Nanobody Substitutions at the Surface of a TusA Family Sulfurtransferase

The nanobody covered a face of strands and loops, bordered by helix, on a TusA family sulfurtransferase from Candidatus Acidulodesulfobacterales. All structures and outcomes here were computed, and none was measured in an assay.

Target sequence: MDNNRKIDITGMCCSVPIIKISRELKDMQSGDILLALSDKVSMENDIPAFCRQSGNELLGLETSEQDQKLPEGTIAFYIKKG

Starting nanobody: QVQLQESGGGLVQAGSSLRLACAATGSTVSDFLMGWYRQAPGKQRGMVAIILRSGRTFYADSVKGRFTISRDNAKNTVYLQMNSLKPEDTATYYCHALDYYLLGASSSDANYWGQGTQVTVSS

A model of the two together, with the target as the first chain:
Amino acid sequence: MDNNRKIDITGMCCSVPIIKISRELKDMQSGDILLALSDKVSMENDIPAFCRQSGNELLGLETSEQDQKLPEGTIAFYIKKG
Amino acid sequence: QVQLQESGGGLVQAGSSLRLACAATGSTVSDFLMGWYRQAPGKQRGMVAIILRSGRTFYADSVKGRFTISRDNAKNTVYLQMNSLKPEDTATYYCHALDYYLLGASSSDANYWGQGTQVTVSS
Repeated sequence: MDNNRKIDITGMCCSVPIIKISRELKDMQSGDILLALSDKVSMENDIPAFCRQSGNELLGLETSEQDQKLPEGTIAFYIKKG
Repeated sequence: QVQLQESGGGLVQAGSSLRLACAATGSTVSDFLMGWYRQAPGKQRGMVAIILRSGRTFYADSVKGRFTISRDNAKNTVYLQMNSLKPEDTATYYCHALDYYLLGASSSDANYWGQGTQVTVSS
């Protein structure tokens, strides 16, 4: 029933956001979408690298310029579980 | 309370077209990640198409070029136009909404699903 997920990783630093993303994806079925909300520019590098190494697909990301309903400084990552 | 109601399914021959509609109540479709998912007997449910709040779209490889997701905010409805249908497309099709902002929620509380509409494509 509830296969897609959202996580809020704003305010998190270092390895903690990737660990949390990894834990969420572990409990998801292949093809499900994880929406991750971040406020750290470093995640624009770290999340794609994680996806490449873990067999998950980054569909894309959006900032408040693309999605005006996002809080300023927030980046939405759309990850498809591999 | 968010409710999603699918319509437009049916039995068609290969090569035909169908248009699925997902009418939403209790929410505004432009506030959600909207999508279409499908499940054939004995298979896991899989993403067919999603439309982001921005209007940007993504598709499963198996449907690219044949299916189009769209959103009509005035009618509070999301559509899936399905062209060049194949027997492999036979499945129950589900409308889905993911809420971006749910107070105190873990990831799973953000999902709303319709009850499904059957699409059967005969050769």

Numbering is sequential along each chain, not by an antibody scheme, and residues belong to the nanobody unless assigned to the target. Each trial modified the best design so far, called the reference.

Trial 1. Arg56Lys/Leu98Ile/Ser107Thr altered a CDR2 hydrogen bond to the target's Leu61 backbone and CDR3 contacts with its Asn4, Arg5, Lys6, Glu24 and Leu35. The variant was predicted to bind far worse. Lys56 kept its bond, but Ile98 and Thr107 only grazed the target, perhaps because side chains branching near the backbone fitted poorly.

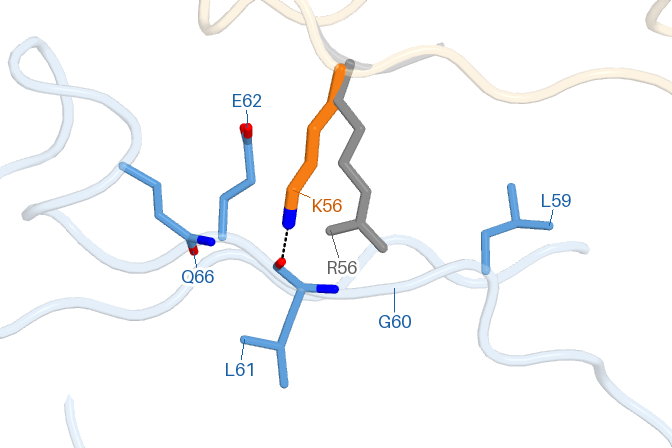
Arg56Lys near target Leu61 and Glu62, with the old side chain gray, the new orange and target residues blue. Only one of the repeated predictions is pictured each time, with dashes for its possible hydrogen bonds; only those that persist from model to model count as bonds in the text.

Trial 2. In Tyr101Asp/Ala105Ile/Asn111Ser, the tyrosine had grazed target Lys6, the alanine had lacked steady contacts, and the asparagine had touched target Asp2 and Asn4. The substitutions tightened the predicted hold and were carried forward. Ser111 kept a bond to the target's Asn4 backbone and met its Asn3, while framework Arg45 bonded to its Asp2 backbone. The smaller serine may have eased this approach.

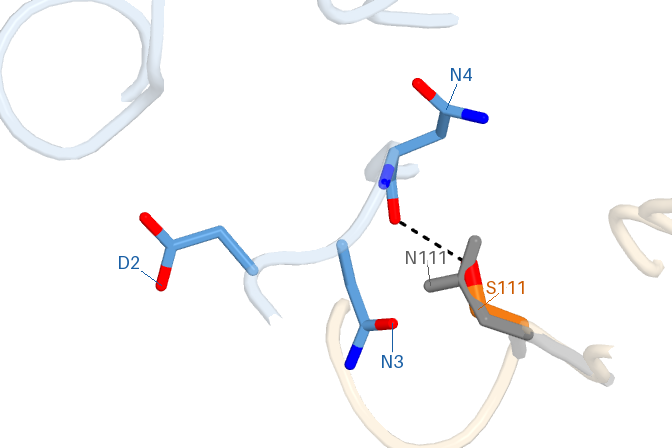
Asn111Ser beside target Asp2, Asn3 and Asn4.

Trial 3. Ser30Asp/Leu102Ala replaced a CDR1 serine whose backbone bonded to target Lys69 and a leucine that brushed target Lys6. Of the two designs, the variant was the better predicted binder and became the reference. Asp30 added a salt bridge to target Lys69, the Ala102 backbone bonded to target Lys6, and Ile105 reached target Asp8 and Met12. Complementary charge and a closer CDR3 may both have helped.

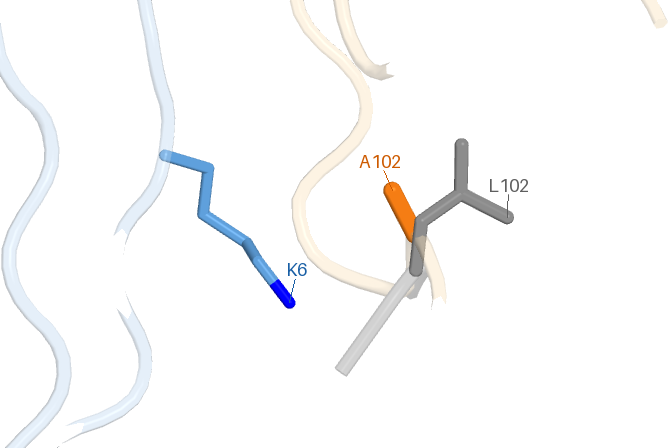
Leu102Ala beside target Lys6.

Trial 4. Ser54Arg/Ser107Glu changed one serine touching target Glu62 and Asp67 and another paired, backbone to backbone, with target Lys6. The variant seemed, by prediction, to bind far less strongly. No reliable pose emerged. Although the new charges looked complementary, long side chains may have lacked room.

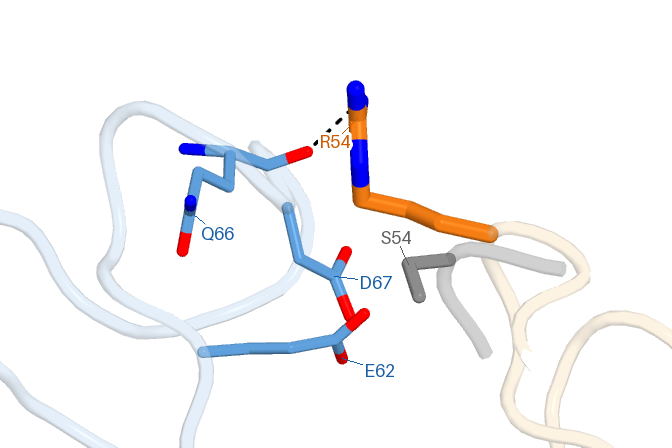
Ser54Arg near target Glu62, Gln66 and Asp67.

Trial 5. Asp30Ile/Asp99Arg/Asp101Phe/Ser106Gly removed the Asp30 bridge to target Lys69, two aspartates grazing target Lys6, and a hydrogen bond to target Glu24. The predicted grip stayed about the same, and the reference was retained. Phe101 lay against the target's Lys6, Ile7, Asp8, Leu35 and Leu37, and the Arg99 backbone bonded to its Lys6. These gains plausibly offset the lost polar contacts.

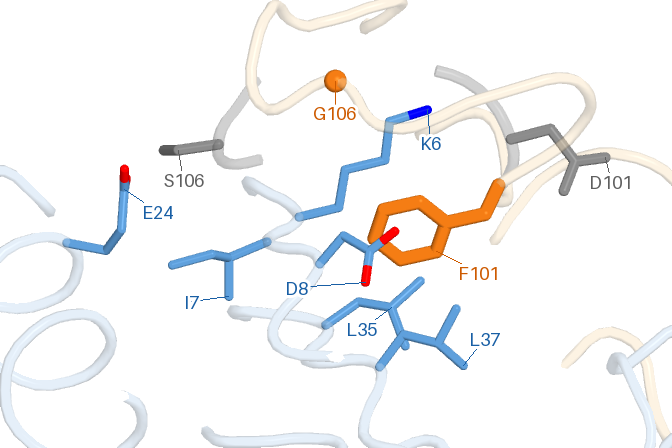
Asp101Phe and Ser106Gly with target Lys6, Glu24, Leu35 and Leu37.

Trial 6. Asp30Asn/Leu98Ile/Ala110Thr/Ser111Lys altered the same bridge, packing against the target's Asn4, Arg5 and Leu35, a light touch on its Lys6, and bonds to its Asn3 and Asn4. The modelled interface bound far worse. Neutral Asn30 disengaged, Ile98 retained only target Asn4, and Ile105 and Ser107 lost their backbone pairing, suggesting that CDR3 had come unseated.

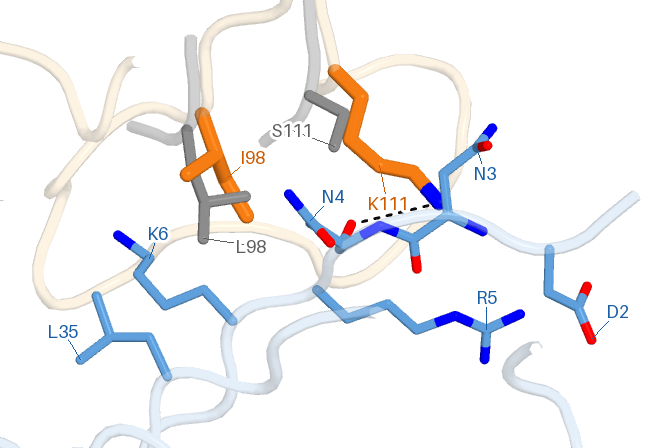
Leu98Ile and Ser111Lys near target Asn3, Asn4 and Leu35.

Trial 7. Leu98Ala/Ala102Leu/Gly104Ser/Ser106Asn changed the leucine resting on target Leu35, residues bonded to target Lys6 and Glu24, and a glycine skimming target Lys6 and Asp8. The predicted hold became far looser. Ala98, Leu102 and Asn106 made no steady contacts, and Asp30 released target Lys69. Alanine was probably too short to replace Leu98.

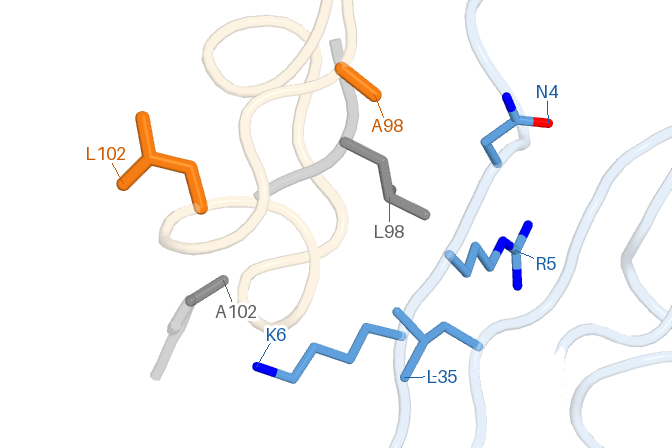
Leu98Ala and Ala102Leu near target Lys6 and Leu35.

Trial 8. Asp31Thr/Arg53Thr removed salt bridges to target Lys69 and Asp67, respectively. The reference was by far the better predicted binder. The variant could not be placed reliably, suggesting that one or both charges anchored this target loop.

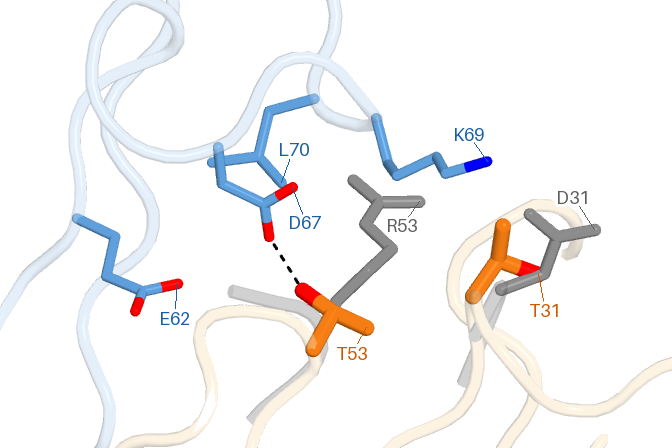
Arg53Thr and Asp31Thr near target Asp67 and Lys69.

Trial 9. Leu33Trp/Phe58Tyr/His96Asp/Asp101Trp replaced residues touching, in order, the target's Tyr78, Leu59, Asn4 and, faintly, Lys6. Computed binding appeared far weaker, and no dependable pose was found. Crowding by Trp33 or loss of the histidine's hydrogen bond could have contributed.

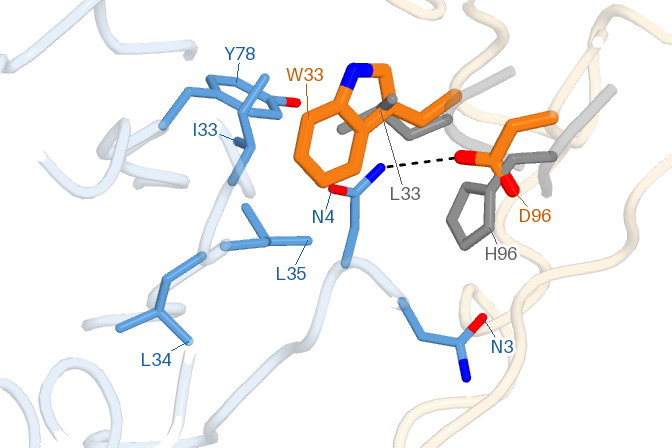
Leu33Trp and His96Asp near target Asn4, Leu35 and Tyr78.

Trial 10. Asp30Lys/Leu98Pro reversed the charge facing target Lys69 and replaced the leucine on target Asn4, Arg5 and Leu35. The predicted grip loosened greatly. The nanobody shifted, Lys30 lost contact, Pro98 only brushed target Asn4, and Asp61 approached the like-charged target Glu57. Charge repulsion and proline's restricted backbone were plausible causes.

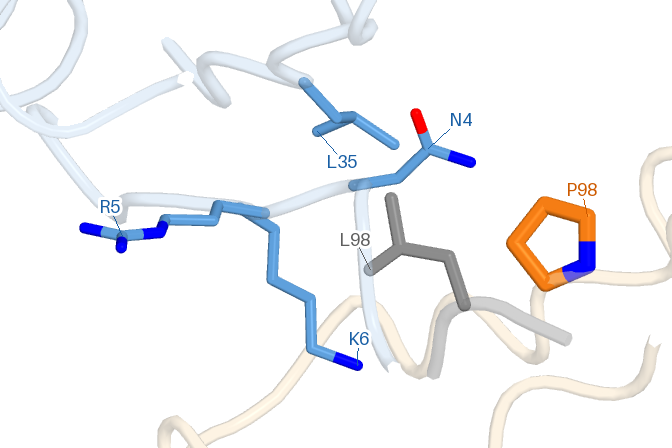
Leu98Pro near target Asn4, Arg5, Lys6 and Leu35.

Trial 11. Asp30Asn/Phe58Leu/Gly104Asn/Ser111Gly altered the bridge to the target's Lys69, packing on its Leu59, a slight contact with its Lys6 and Asp8, and bonds to its Asn3 and Asn4. The interface was predicted to bind worse. Leu58 still met target Leu59, but the other new residues only grazed the surface, and Ile105 and Ser106 lost contacts. Fewer polar links likely outweighed new framework packing on target Ile33.

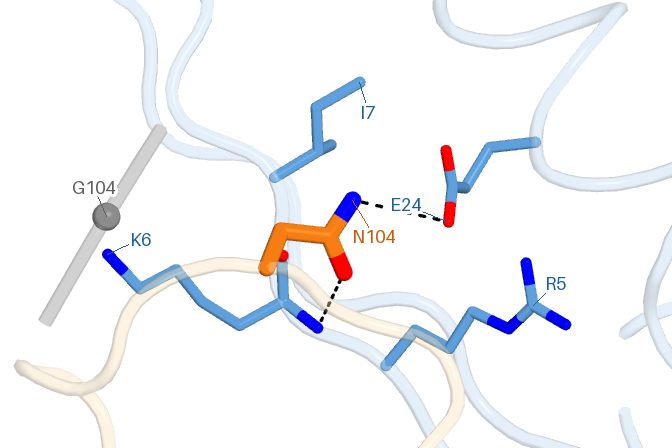
Gly104Asn near target Lys6 and Ile7, with the old binder laid onto the new pose.

Trial 12. Leu98Tyr/Ile105Met/Ser107Gly changed the leucine on target Leu35 and residues whose backbones paired with target Asp8 and Lys6. This left the computed hold far looser. Tyr98 bonded to the target's Lys6 backbone but missed its Leu35, and both pairings vanished. Side chains can influence backbone bonds by positioning a loop, as may have happened here.

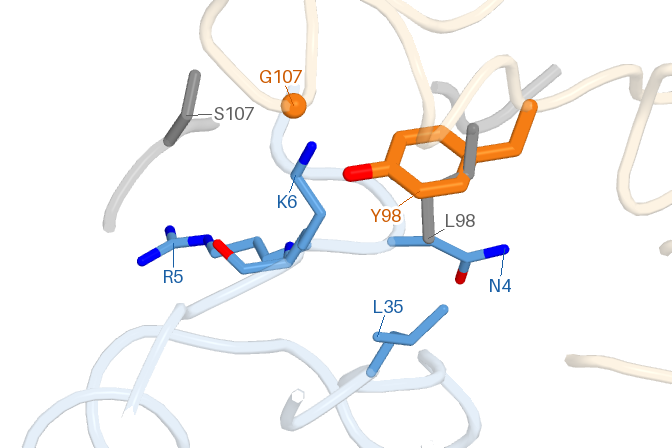
Leu98Tyr and Ser107Gly near target Asn4, Lys6 and Leu35.

Trial 13. Ser107Gly/Ala110Pro/Ser111Lys replaced two residues contacting target Lys6 and one bonded to target Asn3 and Asn4. The reference was the better predicted binder. Gly107 paired with target Asn4 instead, Pro110 and Lys111 lacked steady contacts, and Ile105 left target Asp8 and Met12. CDR3 had apparently slipped along the strand.

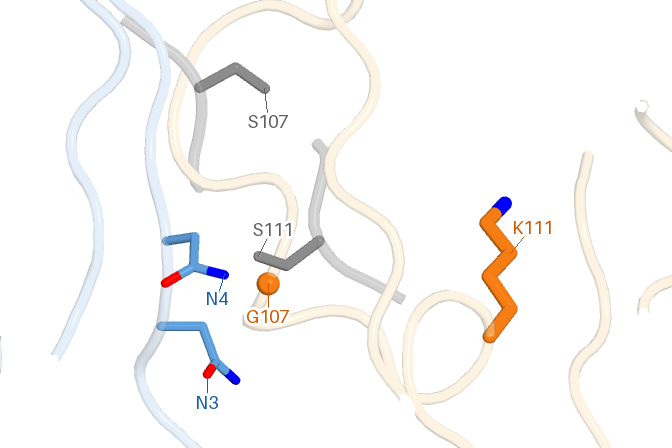
Ser107Gly and Ser111Lys near target Asn3 and Asn4, with the old binder laid onto the new pose.

Trial 14. Leu33Ile/Leu98Phe/Ser107Ala altered packing on the target's Tyr78 and Leu35 and backbone pairing with its Lys6. The variant seemed to bind far less strongly in the model. Ile33 kept its contact, but Phe98 missed target Leu35, and Ala107 and Asp30 disengaged. Leucine's shape, beyond its hydrophobicity, probably mattered at position 98.

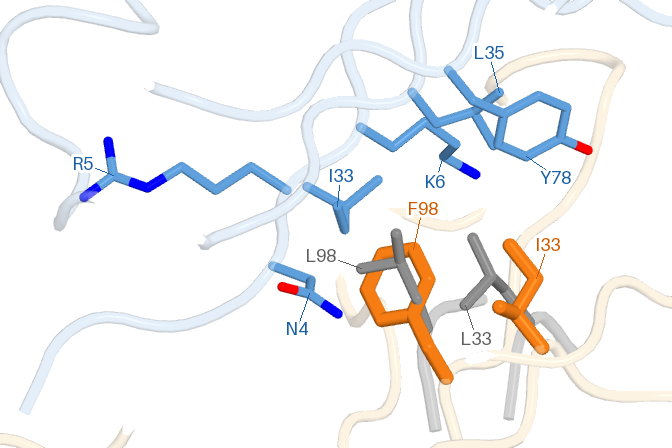
Leu98Phe and Leu33Ile near target Asn4, Leu35 and Tyr78.

Trial 15. Asp31Leu/Arg53Asn/Ser107Pro/Ser108Arg removed bridges to the target's Lys69 and Asp67 and changed serines contacting its Lys6, Asn3 and Arg5. The predicted grip loosened greatly, leaving no credible pose. The lost charges may explain this, as may Pro107, which lacks a backbone amide hydrogen to donate.

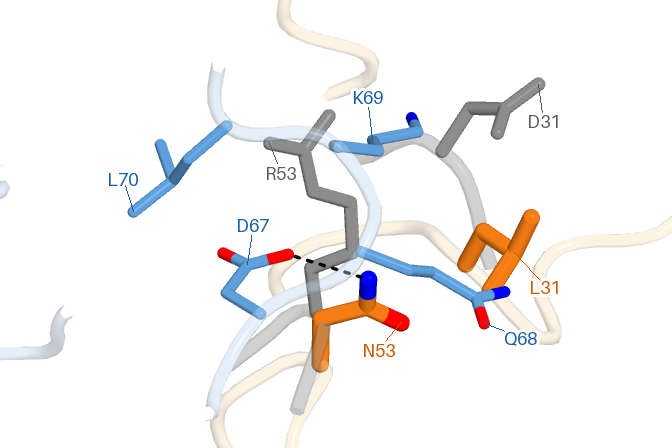
Arg53Asn and Asp31Leu near target Asp67 and Lys69.

Trial 16. Thr28Ser/Leu52Thr/Leu103Pro/Ser108Pro changed two residues without steady contacts (28 and 103), a leucine on target Tyr78, and a serine touching target Asn3 and Arg5. The variant was predicted to bind better and became the reference. Thr52 kept target Tyr78 and hydrogen-bonded to target Glu62, while Tyr37 and Met47 met target Ile33. Pro108 only brushed target Asn3. Threonine's hydroxyl plausibly suited the neighboring acid, and the prolines may have stiffened CDR3.

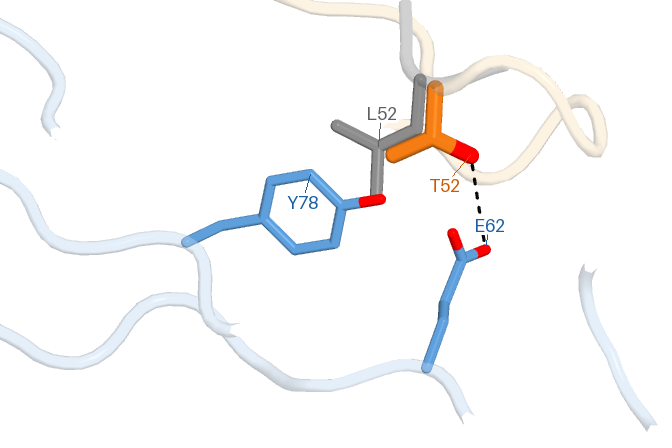
Leu52Thr beside target Glu62 and Tyr78.

This variant, combining trials 2, 3 and 16, was the overall best, with a confidently modelled interface and far better predicted binding than the start.

Final nanobody: QVQLQESGGGLVQAGSSLRLACAATGSSVDDFLMGWYRQAPGKQRGMVAIITRSGRTFYADSVKGRFTISRDNAKNTVYLQMNSLKPEDTATYYCHALDYDAPGISSPDASYWGQGTQVTVSS

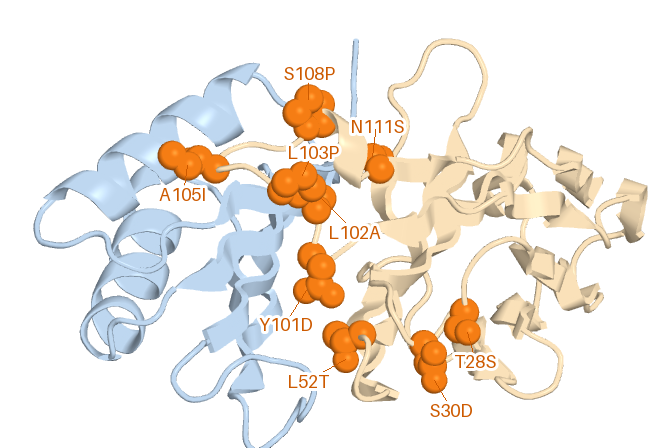
The final complex, with the target pale blue, the binder pale orange and side chains differing from the start as orange spheres.

Because substitutions always came in groups, preferences at single positions remain inferences. Around the target's Asp67 and Lys69, the predictions favored complementary charges from Asp31, Arg53 and, less strictly, Asp30. Small hydroxyl residues at 52 and 54 suited target Glu62, while Leu33, Phe58 and Tyr100 covered target Tyr78 and nearby hydrophobic residues.

Along the target's first strand, the predictions favored Leu98 against target Leu35, His96 bonded to target Asn4, and backbone bonds from Ala102, Ile105 and Ser107, with Ser106 and Ser111 as small polar partners for target Glu24 and Asn3. They argued against replacing Leu98 or Ser107, neutralizing Asp31 and Arg53 together, or placing long, positively charged side chains at 30, 54 or 111.